# Reshaping a nanobody against a UPF0033 domain-containing protein

Target, a UPF0033 domain-containing protein: MDQSFNFPKQSPETAGKDISDKKGNVLDLKGTPCPINYVKAKLFLENLEAGDNLQIILDEGEPIKNVPESLKNDGHKILSIEKTGEFYKVTVKKG

Starting nanobody (VHH): DVQLQASGGGSVQAGGSLRLSCVASQNLSDLFVMGWYRQVPGSQRERVALILDGYTSYAGSVEGRFTISRDNAKNSIYLQMNNLKPEDSAVYYCRASFLNSYWGQGTQVTVSS

Folding the sequences together gives this model.
Amino acid sequence: MDQSFNFPKQSPETAGKDISDKKGNVLDLKGTPCPINYVKAKLFLENLEAGDNLQIILDEGEPIKNVPESLKNDGHKILSIEKTGEFYKVTVKKG
Amino acid sequence: DVQLQASGGGSVQAGGSLRLSCVASQNLSDLFVMGWYRQVPGSQRERVALILDGYTSYAGSVEGRFTISRDNAKNSIYLQMNNLKPEDSAVYYCRASFLNSYWGQGTQVTVSS
């Protein structure tokens, strides 16, 4: 699965605060197919202020390949992608 | 077309609790981002809490003290406000957003020292 290794694995230098221990700070999109997963992330980001962060959980495969790219195309920044078991945590900065 | 009615505001001493309710006039899909905002006269409305599909997000000033919840059977969202402070005094508005935004009428919360 070498193509999933093309996006950089980053440790965000700015991530000093850990709010991930609360379920309400993570948008869990496991089991949500494209494009509905993208639509939910987009709608949530539209309700945030520029510079705010949103963590989303995505399945491997099409979700992790497509959703971050679509959010980047919308003008948001992908701060990190972490693989956790069989899914991914993506931290997005609202643009 | 969608109407939201907020209620549950009032006056309370610092440290007290209030529970706000917001009822939608019709069933709203899980794609709606619903939330609470507040406004002090002369300022912009500030986001307090959001809920989408079980995910919640809070303003830092209220995290740990406020809890948003949604009851789809009653077409309602709630804001449980605990350990209230004078700076929480504001008019609170509920919002539902999908393609368009719908706002409720405000409910006043006043917290005395």
């Amino acid at each position: 699965m070498d193509q999933s290794f093309n996006f950089p694995k980053q440790s965000p230098e700015t991530a000093g605060k850990d709010i991930s221990d609360k379920k309400g700070n993570v948008l869990d999109l496991k089991g949500t197919p494209c494009p509905i997963n993208y639509v939910k992330a987009k709608l949530f980001l539209e309700n945030l202020e520029a510079g705010d962060n949103l963590q989303i959980i995505l399945d491997e495969g099409e979700p992790i390949k497509n959703v971050p790219e679509s959010l980047k195309n919308d003008g948001h920044k992908i701060l990190s992608i972490e693989k956790t078991g069989e899914f991914y945590k993506v931290t997005v900065k609202k643009g | 077309d969608v109407q939201l009615q907020a209620s549950g505001g009032g006056s309370v001493q610092a440290g007290g609790s209030l529970r706000l309710s917001c009822v939608a006039s019709q069933n709203l899909s899980d794609l709606f981002v619903m939330g609470w905002y507040r406004q002090v006269p002369g300022s912009q409305r500030e986001r307090v809490a959001l809920i989408l599909d079980g995910y919640t997000s809070y303003a830092g000033s209220v995290e740990g003290r406020f809890t948003i919840s949604r009851d789809n059977a009653k077409n309602s969202i709630y804001l449980q406000m605990n350990n209230l402070k004078p700076e929480d005094s504001a008019v609170y508005y509920c919002r539902a957003s999908f393609l368009n935004s719908y706002w409720g009428q405000g409910t006043q919360v006043t917290v005395s020292s």

The site centred on a helical stretch of the target carrying K40, L43, F44 and N47, together with a strand at V26 to D28 and the loop just before it. The nanobody, our binder, met it with all three CDR loops and a little framework. Residues are numbered sequentially along each chain, not by an antibody scheme. Every structure and binding outcome here was computed rather than measured.

Each mutant was made from the running best and compared with it.

## S57Y

We began in CDR2, where tyrosine replaced a serine resting against target F44. Predicted binding was about the same, so the starting design stayed the running best.

The binder shifted, and Y57 lay against target N25, F44 and L48. Binder V33 and D53 gained packing on target F44 and K40 respectively, while binder L52 lost target L27. The gains and the rearrangement may have cancelled out.

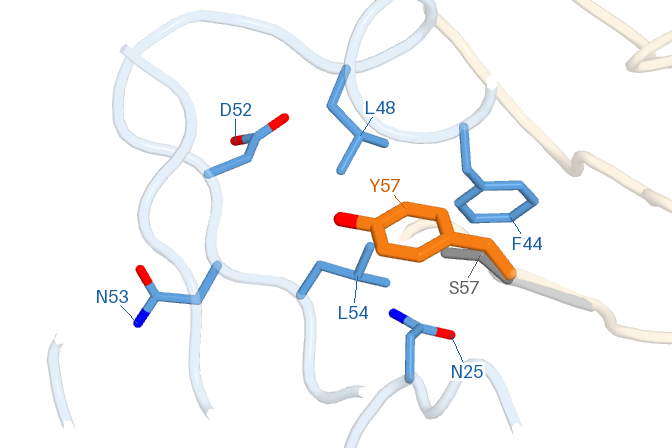
S57Y near target N25, F44 and L48, with the old binder laid onto the new pose, the old side chain gray, the new one orange and target residues blue. In every panel, a dashed line is a polar contact in that particular model; the discussion ignores those that don't recur across predictions.

## S97Q

In CDR3, S97 only grazed target N47. With glutamine there, the mutant was predicted to bind worse, and we kept serine.

No reliable binding arrangement emerged. Glutamine offers a longer polar reach, but the contacts could not tell us why it fared poorly here.

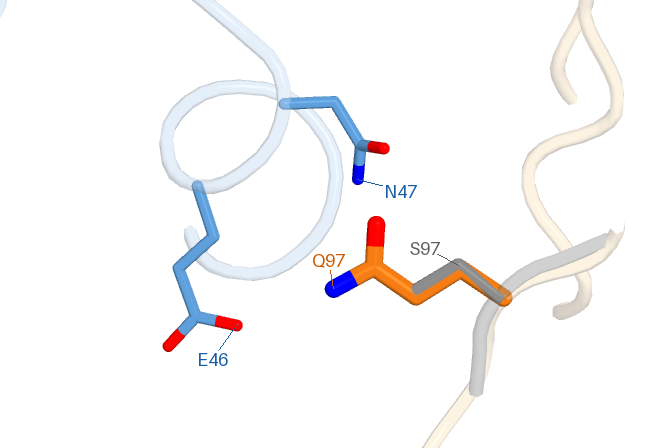
S97Q near target E46 and N47, with the mutant laid onto the earlier pose.

## L50R

Binder L50, in CDR2, packed against target F44 and N47. Its replacement by arginine made predicted binding weaker, and leucine stayed.

The mutant could not be placed with confidence. A charge is costly to bury without a partner, which may have counted against arginine beside the phenylalanine ring.

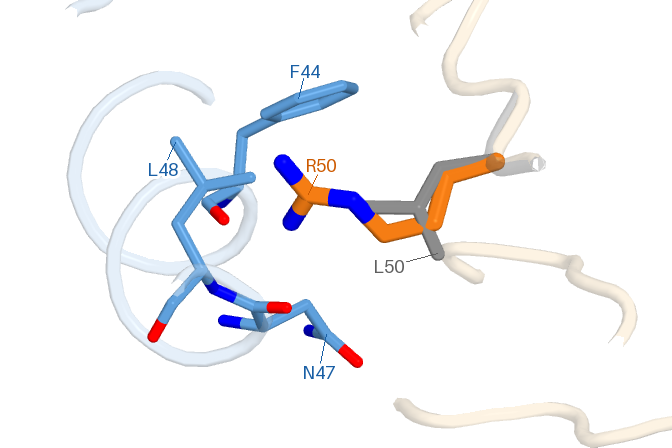
L50R near target F44, N47 and L48, with the mutant laid onto the earlier pose.

## L50M

The same leucine, lying on target F44 and N47, now became methionine. Predicted binding was stronger, and this mutant became the running best.

M50 touched the same two residues, but the binder moved. Its Y55 left target N25 to pack on target D28 and hydrogen-bond to that residue's backbone, and its L52 lost target L27. Methionine is hydrophobic like leucine but unbranched and more flexible, so it plausibly let CDR2 settle differently.

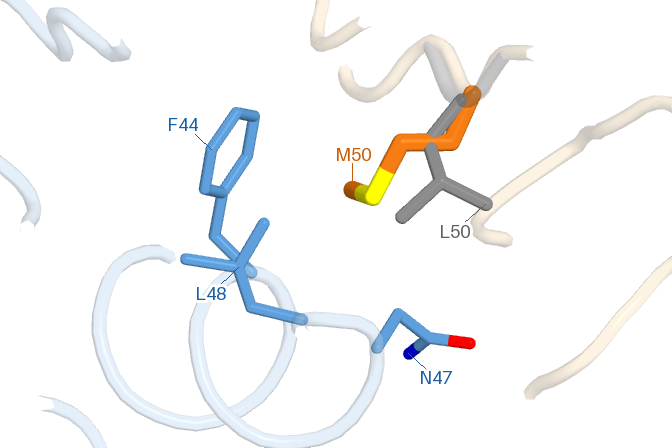
L50M near target F44, N47 and L48, with the old binder laid onto the new pose.

## Y55N

That CDR2 tyrosine now touched target K17, L27 and D28, with its hydrogen bond to the D28 backbone. We replaced it with asparagine. The mutant was predicted to bind better and took over as the running best.

In another shifted pose, N55 kept the packing on target L27 and the backbone bond, but gave up the rest. So less contact came with a better prediction. Perhaps a compact polar residue served the strand's backbone without having to accommodate a ring.

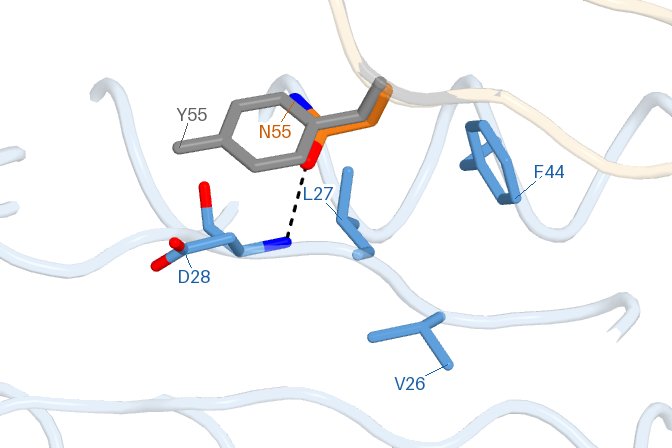
Y55N near target V26, L27, D28 and F44, with the old binder laid onto the new pose.

## S57Y with M50 and N55

By now binder S57 was hydrogen-bonded to target N25 as well as touching F44. We tried tyrosine again. Predicted binding was far weaker, and the serine remained.

There was no trustworthy pose to inspect. A replacement tolerated earlier had become costly, possibly because the repositioned loop left less room and the serine now had a hydrogen bond to lose.

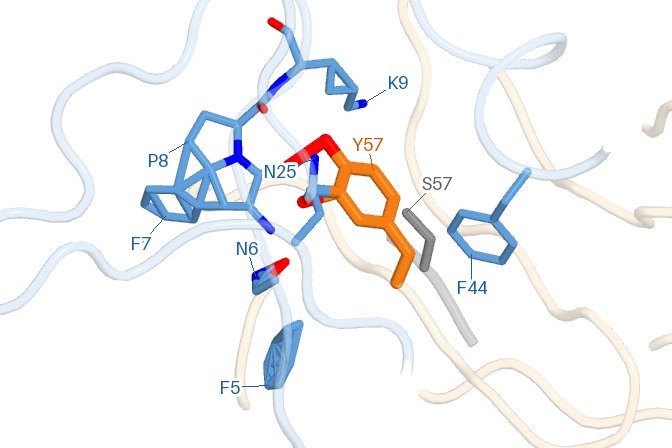
S57Y with target F5 to K9, N25 and F44.

## M50Y

Binder M50 lay against target F44, N47 and L48. With tyrosine in its place, the mutant was predicted to bind far worse and was dropped.

Its placement was uncertain. A broad, rigid ring probably could not fit where leucine and methionine had.

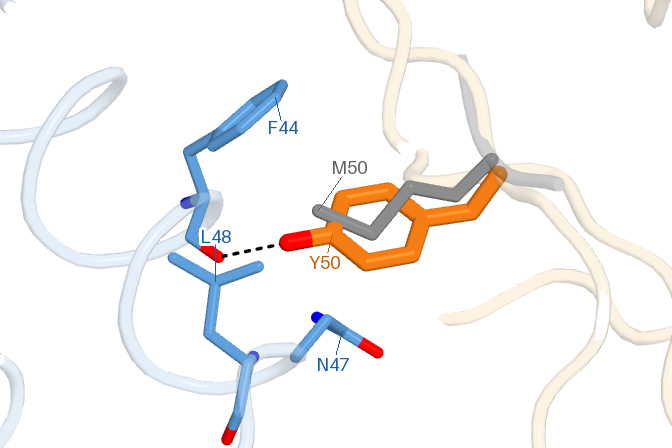
M50Y near target F44, N47 and L48.

## T56F

T56, in CDR2, made only glancing contact with target V26 and F44. Phenylalanine here weakened predicted binding, so the running best stood.

The pose moved, and F56 packed on target D18. An acidic side chain is a poor partner for a hydrophobic ring, and that contact probably did not repay the rearrangement.

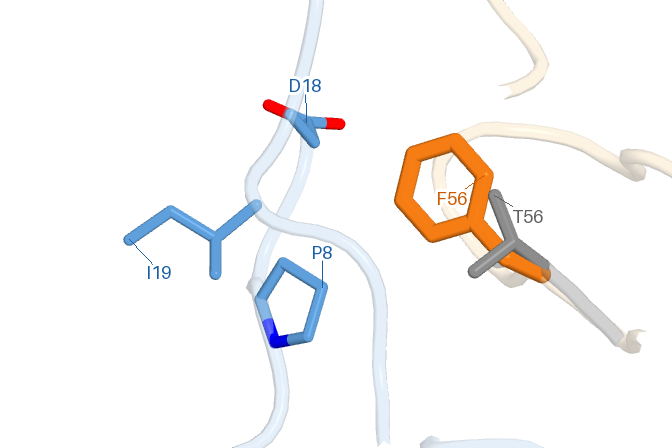
T56F near target P8, D18 and I19, with the old binder laid onto the new pose.

## N55I

Next, isoleucine replaced binder N55, which touched target L27 and bonded to the D28 backbone. Predicted binding became much weaker, and we kept asparagine.

The prediction gave no dependable complex. Tyrosine and asparagine both have side chains that can hydrogen-bond. Isoleucine does not, and that, or its branching close to the main chain, may explain the loss.

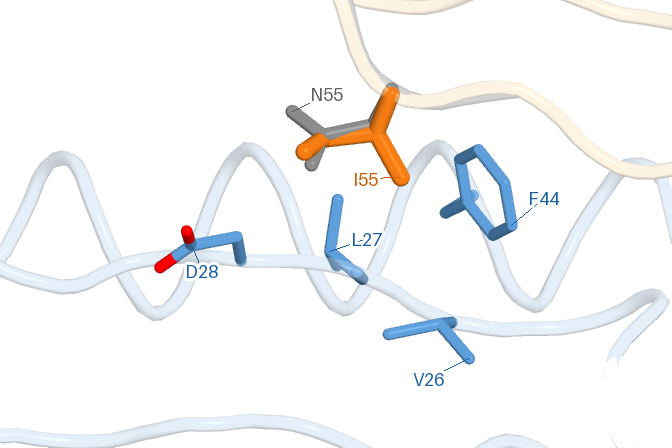
N55I near target V26, L27, D28 and F44, with the mutant laid onto the earlier pose.

## S97Q with M50 and N55

We returned to binder S97, still scarcely touching target N47, and again put in glutamine. This mutant was predicted to bind better and became the running best.

Q97 formed a hydrogen bond to target N47, while binder V33 lost its contact with that residue. Two amides pair naturally, provided they are positioned well. Since the same replacement had hurt the starting design, the intervening CDR2 changes presumably supplied that positioning.

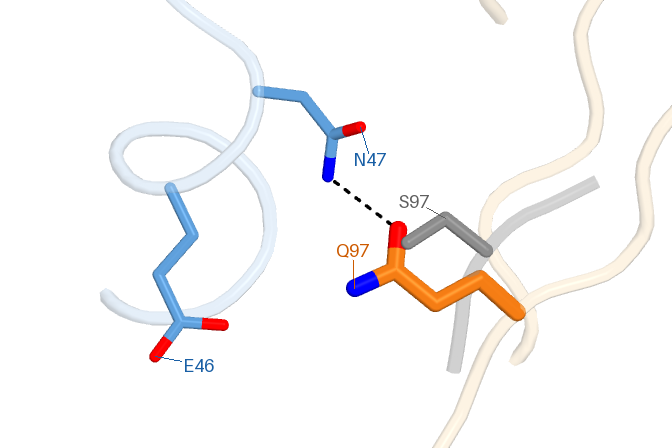
S97Q near target E46 and N47.

## S57G

Glycine then removed the side chain of binder S57, which bonded to target N25 and packed on F44. Predicted binding was far weaker, and the replacement was discarded.

G57 hardly reached either residue, and binder M50 lost target L48. The missing hydroxyl, and perhaps a looser backbone, would account for the result.

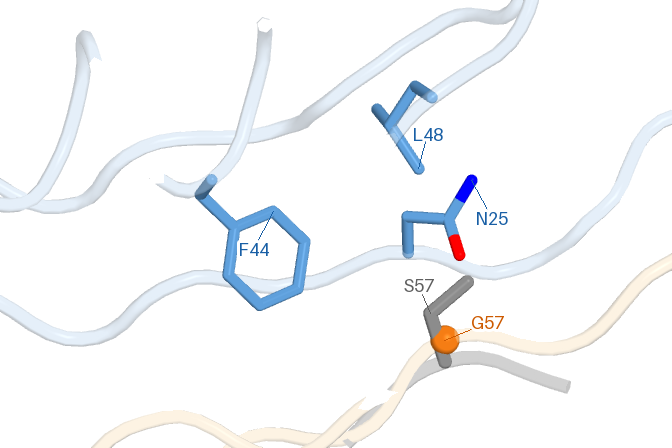
S57G near target N25, F44 and L48.

## L52S

Binder L52, in CDR2, sat against target K40 and F44. The serine mutant was predicted to bind much worse, leaving the running best in place.

No convincing pose was found. Leucine can cover both an aromatic ring and the hydrocarbon stem of a lysine, and serine was probably too small and polar for that job.

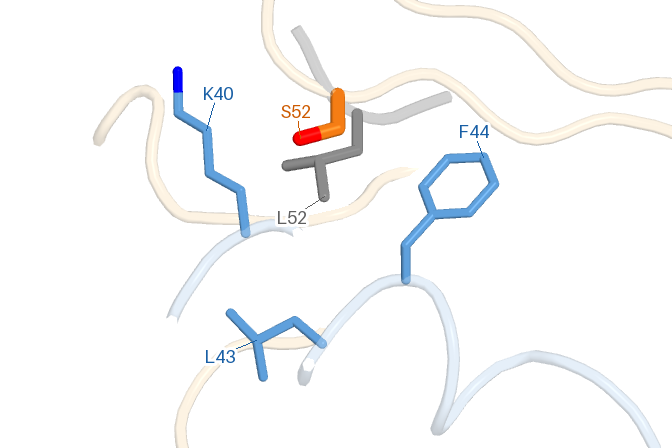
L52S near target K40, L43 and F44.

## L52E

At the same leucine, between target K40 and F44, we tried glutamate. Predicted binding was again far weaker, and leucine was retained.

The binder's position was left in doubt. Glutamate might in principle have paired with the lysine, but the two mutants together suggested that this spot needed hydrophobic cover.

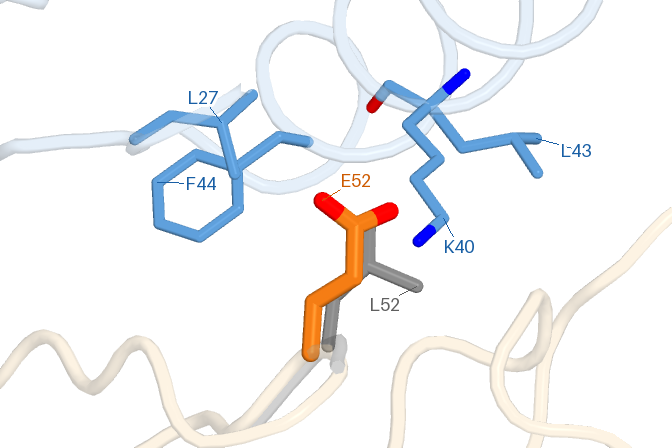
L52E near target L27, K40, L43 and F44.

## V33L and F98R

This mutant carried two replacements, V33L in CDR1 and F98R in CDR3. Both old residues packed against target L43. Predicted binding was stronger, and both went forward into the running best.

L33 spanned target L43, F44 and N47, whereas R98 only brushed L43. Binder L52 and Q97 also gained contact with L43, and binder D30 formed a salt bridge with target K40. The longer leucine may have filled out the hydrophobic centre, but neither replacement was tested alone, so we could not divide the credit.

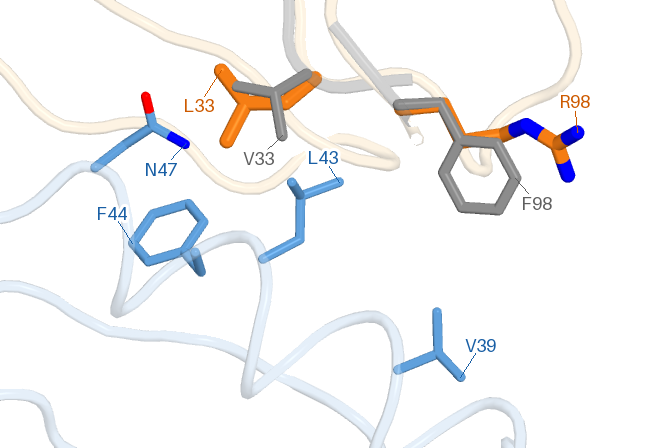
V33L and F98R near target V39, L43, F44 and N47.

## L33R

Arginine then replaced binder L33, which lay across target L43, F44 and N47. The mutant was predicted to bind far worse and was set aside.

It yielded no well-defined complex. Valine and leucine had both suited this largely nonpolar patch, so burying a long, charged side chain was the likely problem.

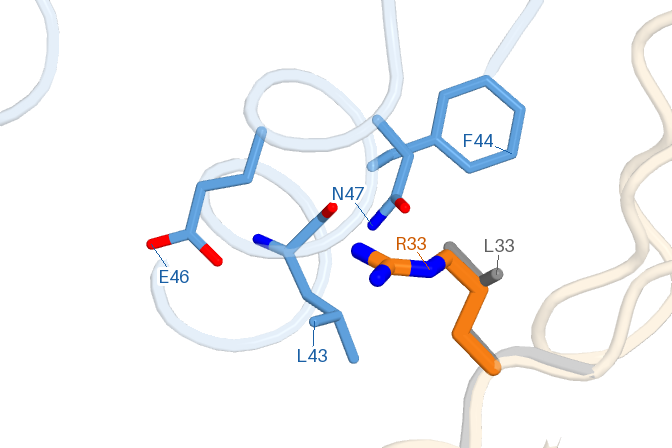
L33R near target L43, F44, E46 and N47, with the mutant laid onto the earlier pose.

## R95H

Binder R95, in CDR3, hydrogen-bonded to target N47. With histidine there, predicted binding was essentially unchanged, and the running best kept arginine.

H95 was only just in contact with N47. Binder Q97 gained a hydrogen bond to target E46, while binder D30 lost its salt bridge to target K40. Either the arginine's bond contributed little, or the new bond offset the losses.

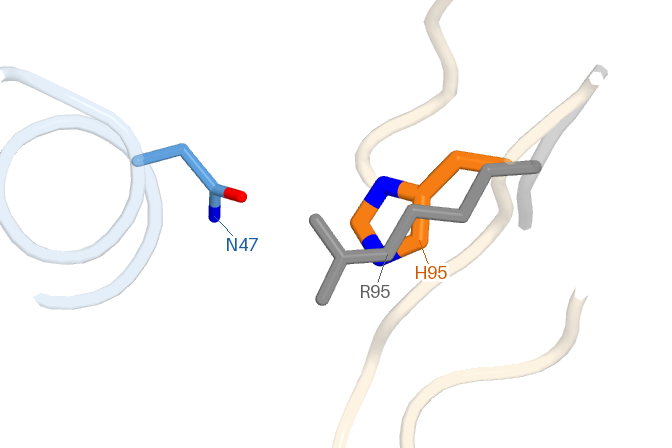
R95H near target N47.

## S57G with L33 and R98

We revisited glycine at binder S57, still bonded to target N25 and resting on F44. Predicted binding was weaker, though less sharply than before, and serine stayed.

Once more G57 made only faint contact with those residues, this time with no losses elsewhere. Seeing a penalty in two backgrounds supported a real role for the serine in these models.

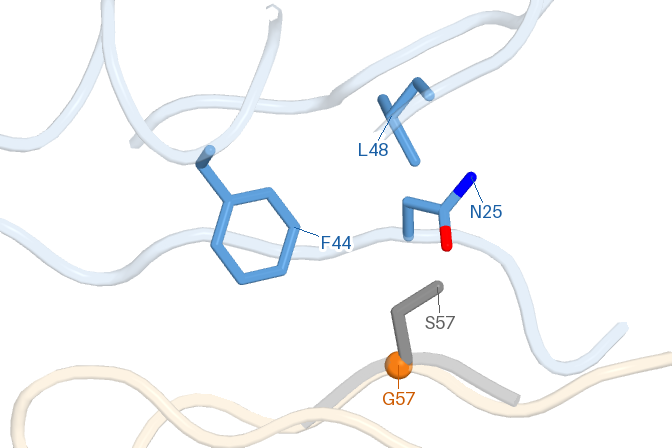
S57G near target N25, F44 and L48.

## D53W

Binder D53, in CDR2, packed against target K40 and formed a salt bridge with it. The tryptophan mutant was predicted to bind far worse and was not kept.

We had no credible pose to read. The replacement removed a complementary charge and added a very large ring, and either could have been responsible.

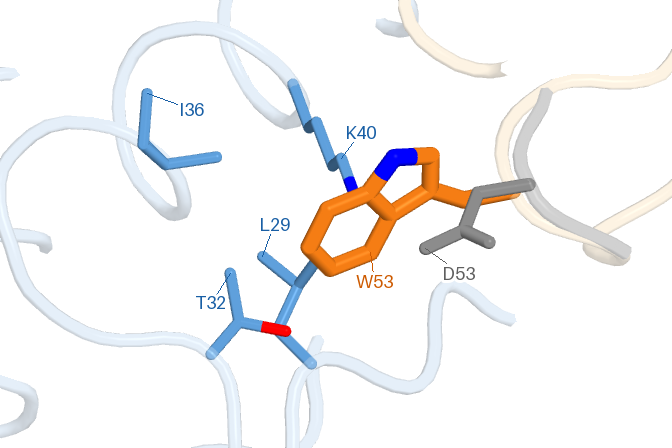
D53W near target L29, T32, I36 and K40, with the mutant laid onto the earlier pose.

## R95K

Lysine replaced binder R95, the hydrogen-bond partner of target N47. Predicted binding stayed about level, so the running best did not change.

K95 made a hydrogen bond to the same residue. Another long, positively charged donor apparently served just as well.

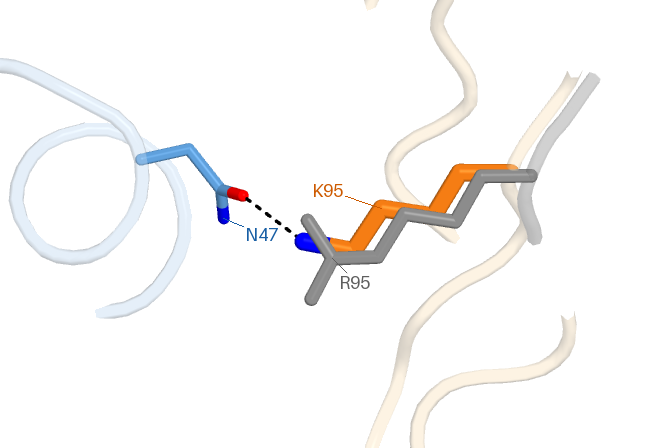
R95K near target N47.

## The resulting design

The best design overall carried V33L, L50M, Y55N, S97Q and F98R. It was predicted to bind far better than the starting nanobody, with a confidently modelled interface.

Its sequence: DVQLQASGGGSVQAGGSLRLSCVASQNLSDLFLMGWYRQVPGSQRERVAMILDGNTSYAGSVEGRFTISRDNAKNSIYLQMNNLKPEDSAVYYCRAQRLNSYWGQGTQVTVSS

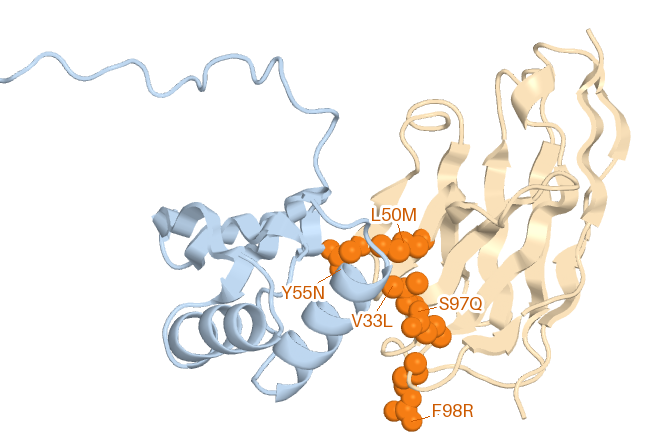
The whole final complex, with the target pale blue, the binder pale orange and side chains that differ from the start as orange spheres.

## What this target wants from a binder

The predictions favored aliphatic cover over target L43, F44 and the stem of K40, supplied by leucines at binder positions 33 and 52 and a flexible methionine at 50. They disfavored arginine at 33 or 50, tyrosine at 50, and serine or glutamate at 52.

Around that centre, they favored well-placed polar partners. Binder D53, joined by D30, paired with target K40. Binder N55 met the backbone of target D28, and binder S57 bonded to target N25. Binder Q97 reached target N47, although glutamine helped only after CDR2 had changed. Position 95 was more forgiving, accepting arginine, lysine or histidine.

With this arrangement in place, the predictions argued against large rings at binder positions 53, 56 and 57, isoleucine at 55, and glycine at 57. They favored a snug hydrophobic centre bordered by hydrogen bonds and salt bridges, with each side chain chosen for the pose its neighbours had set.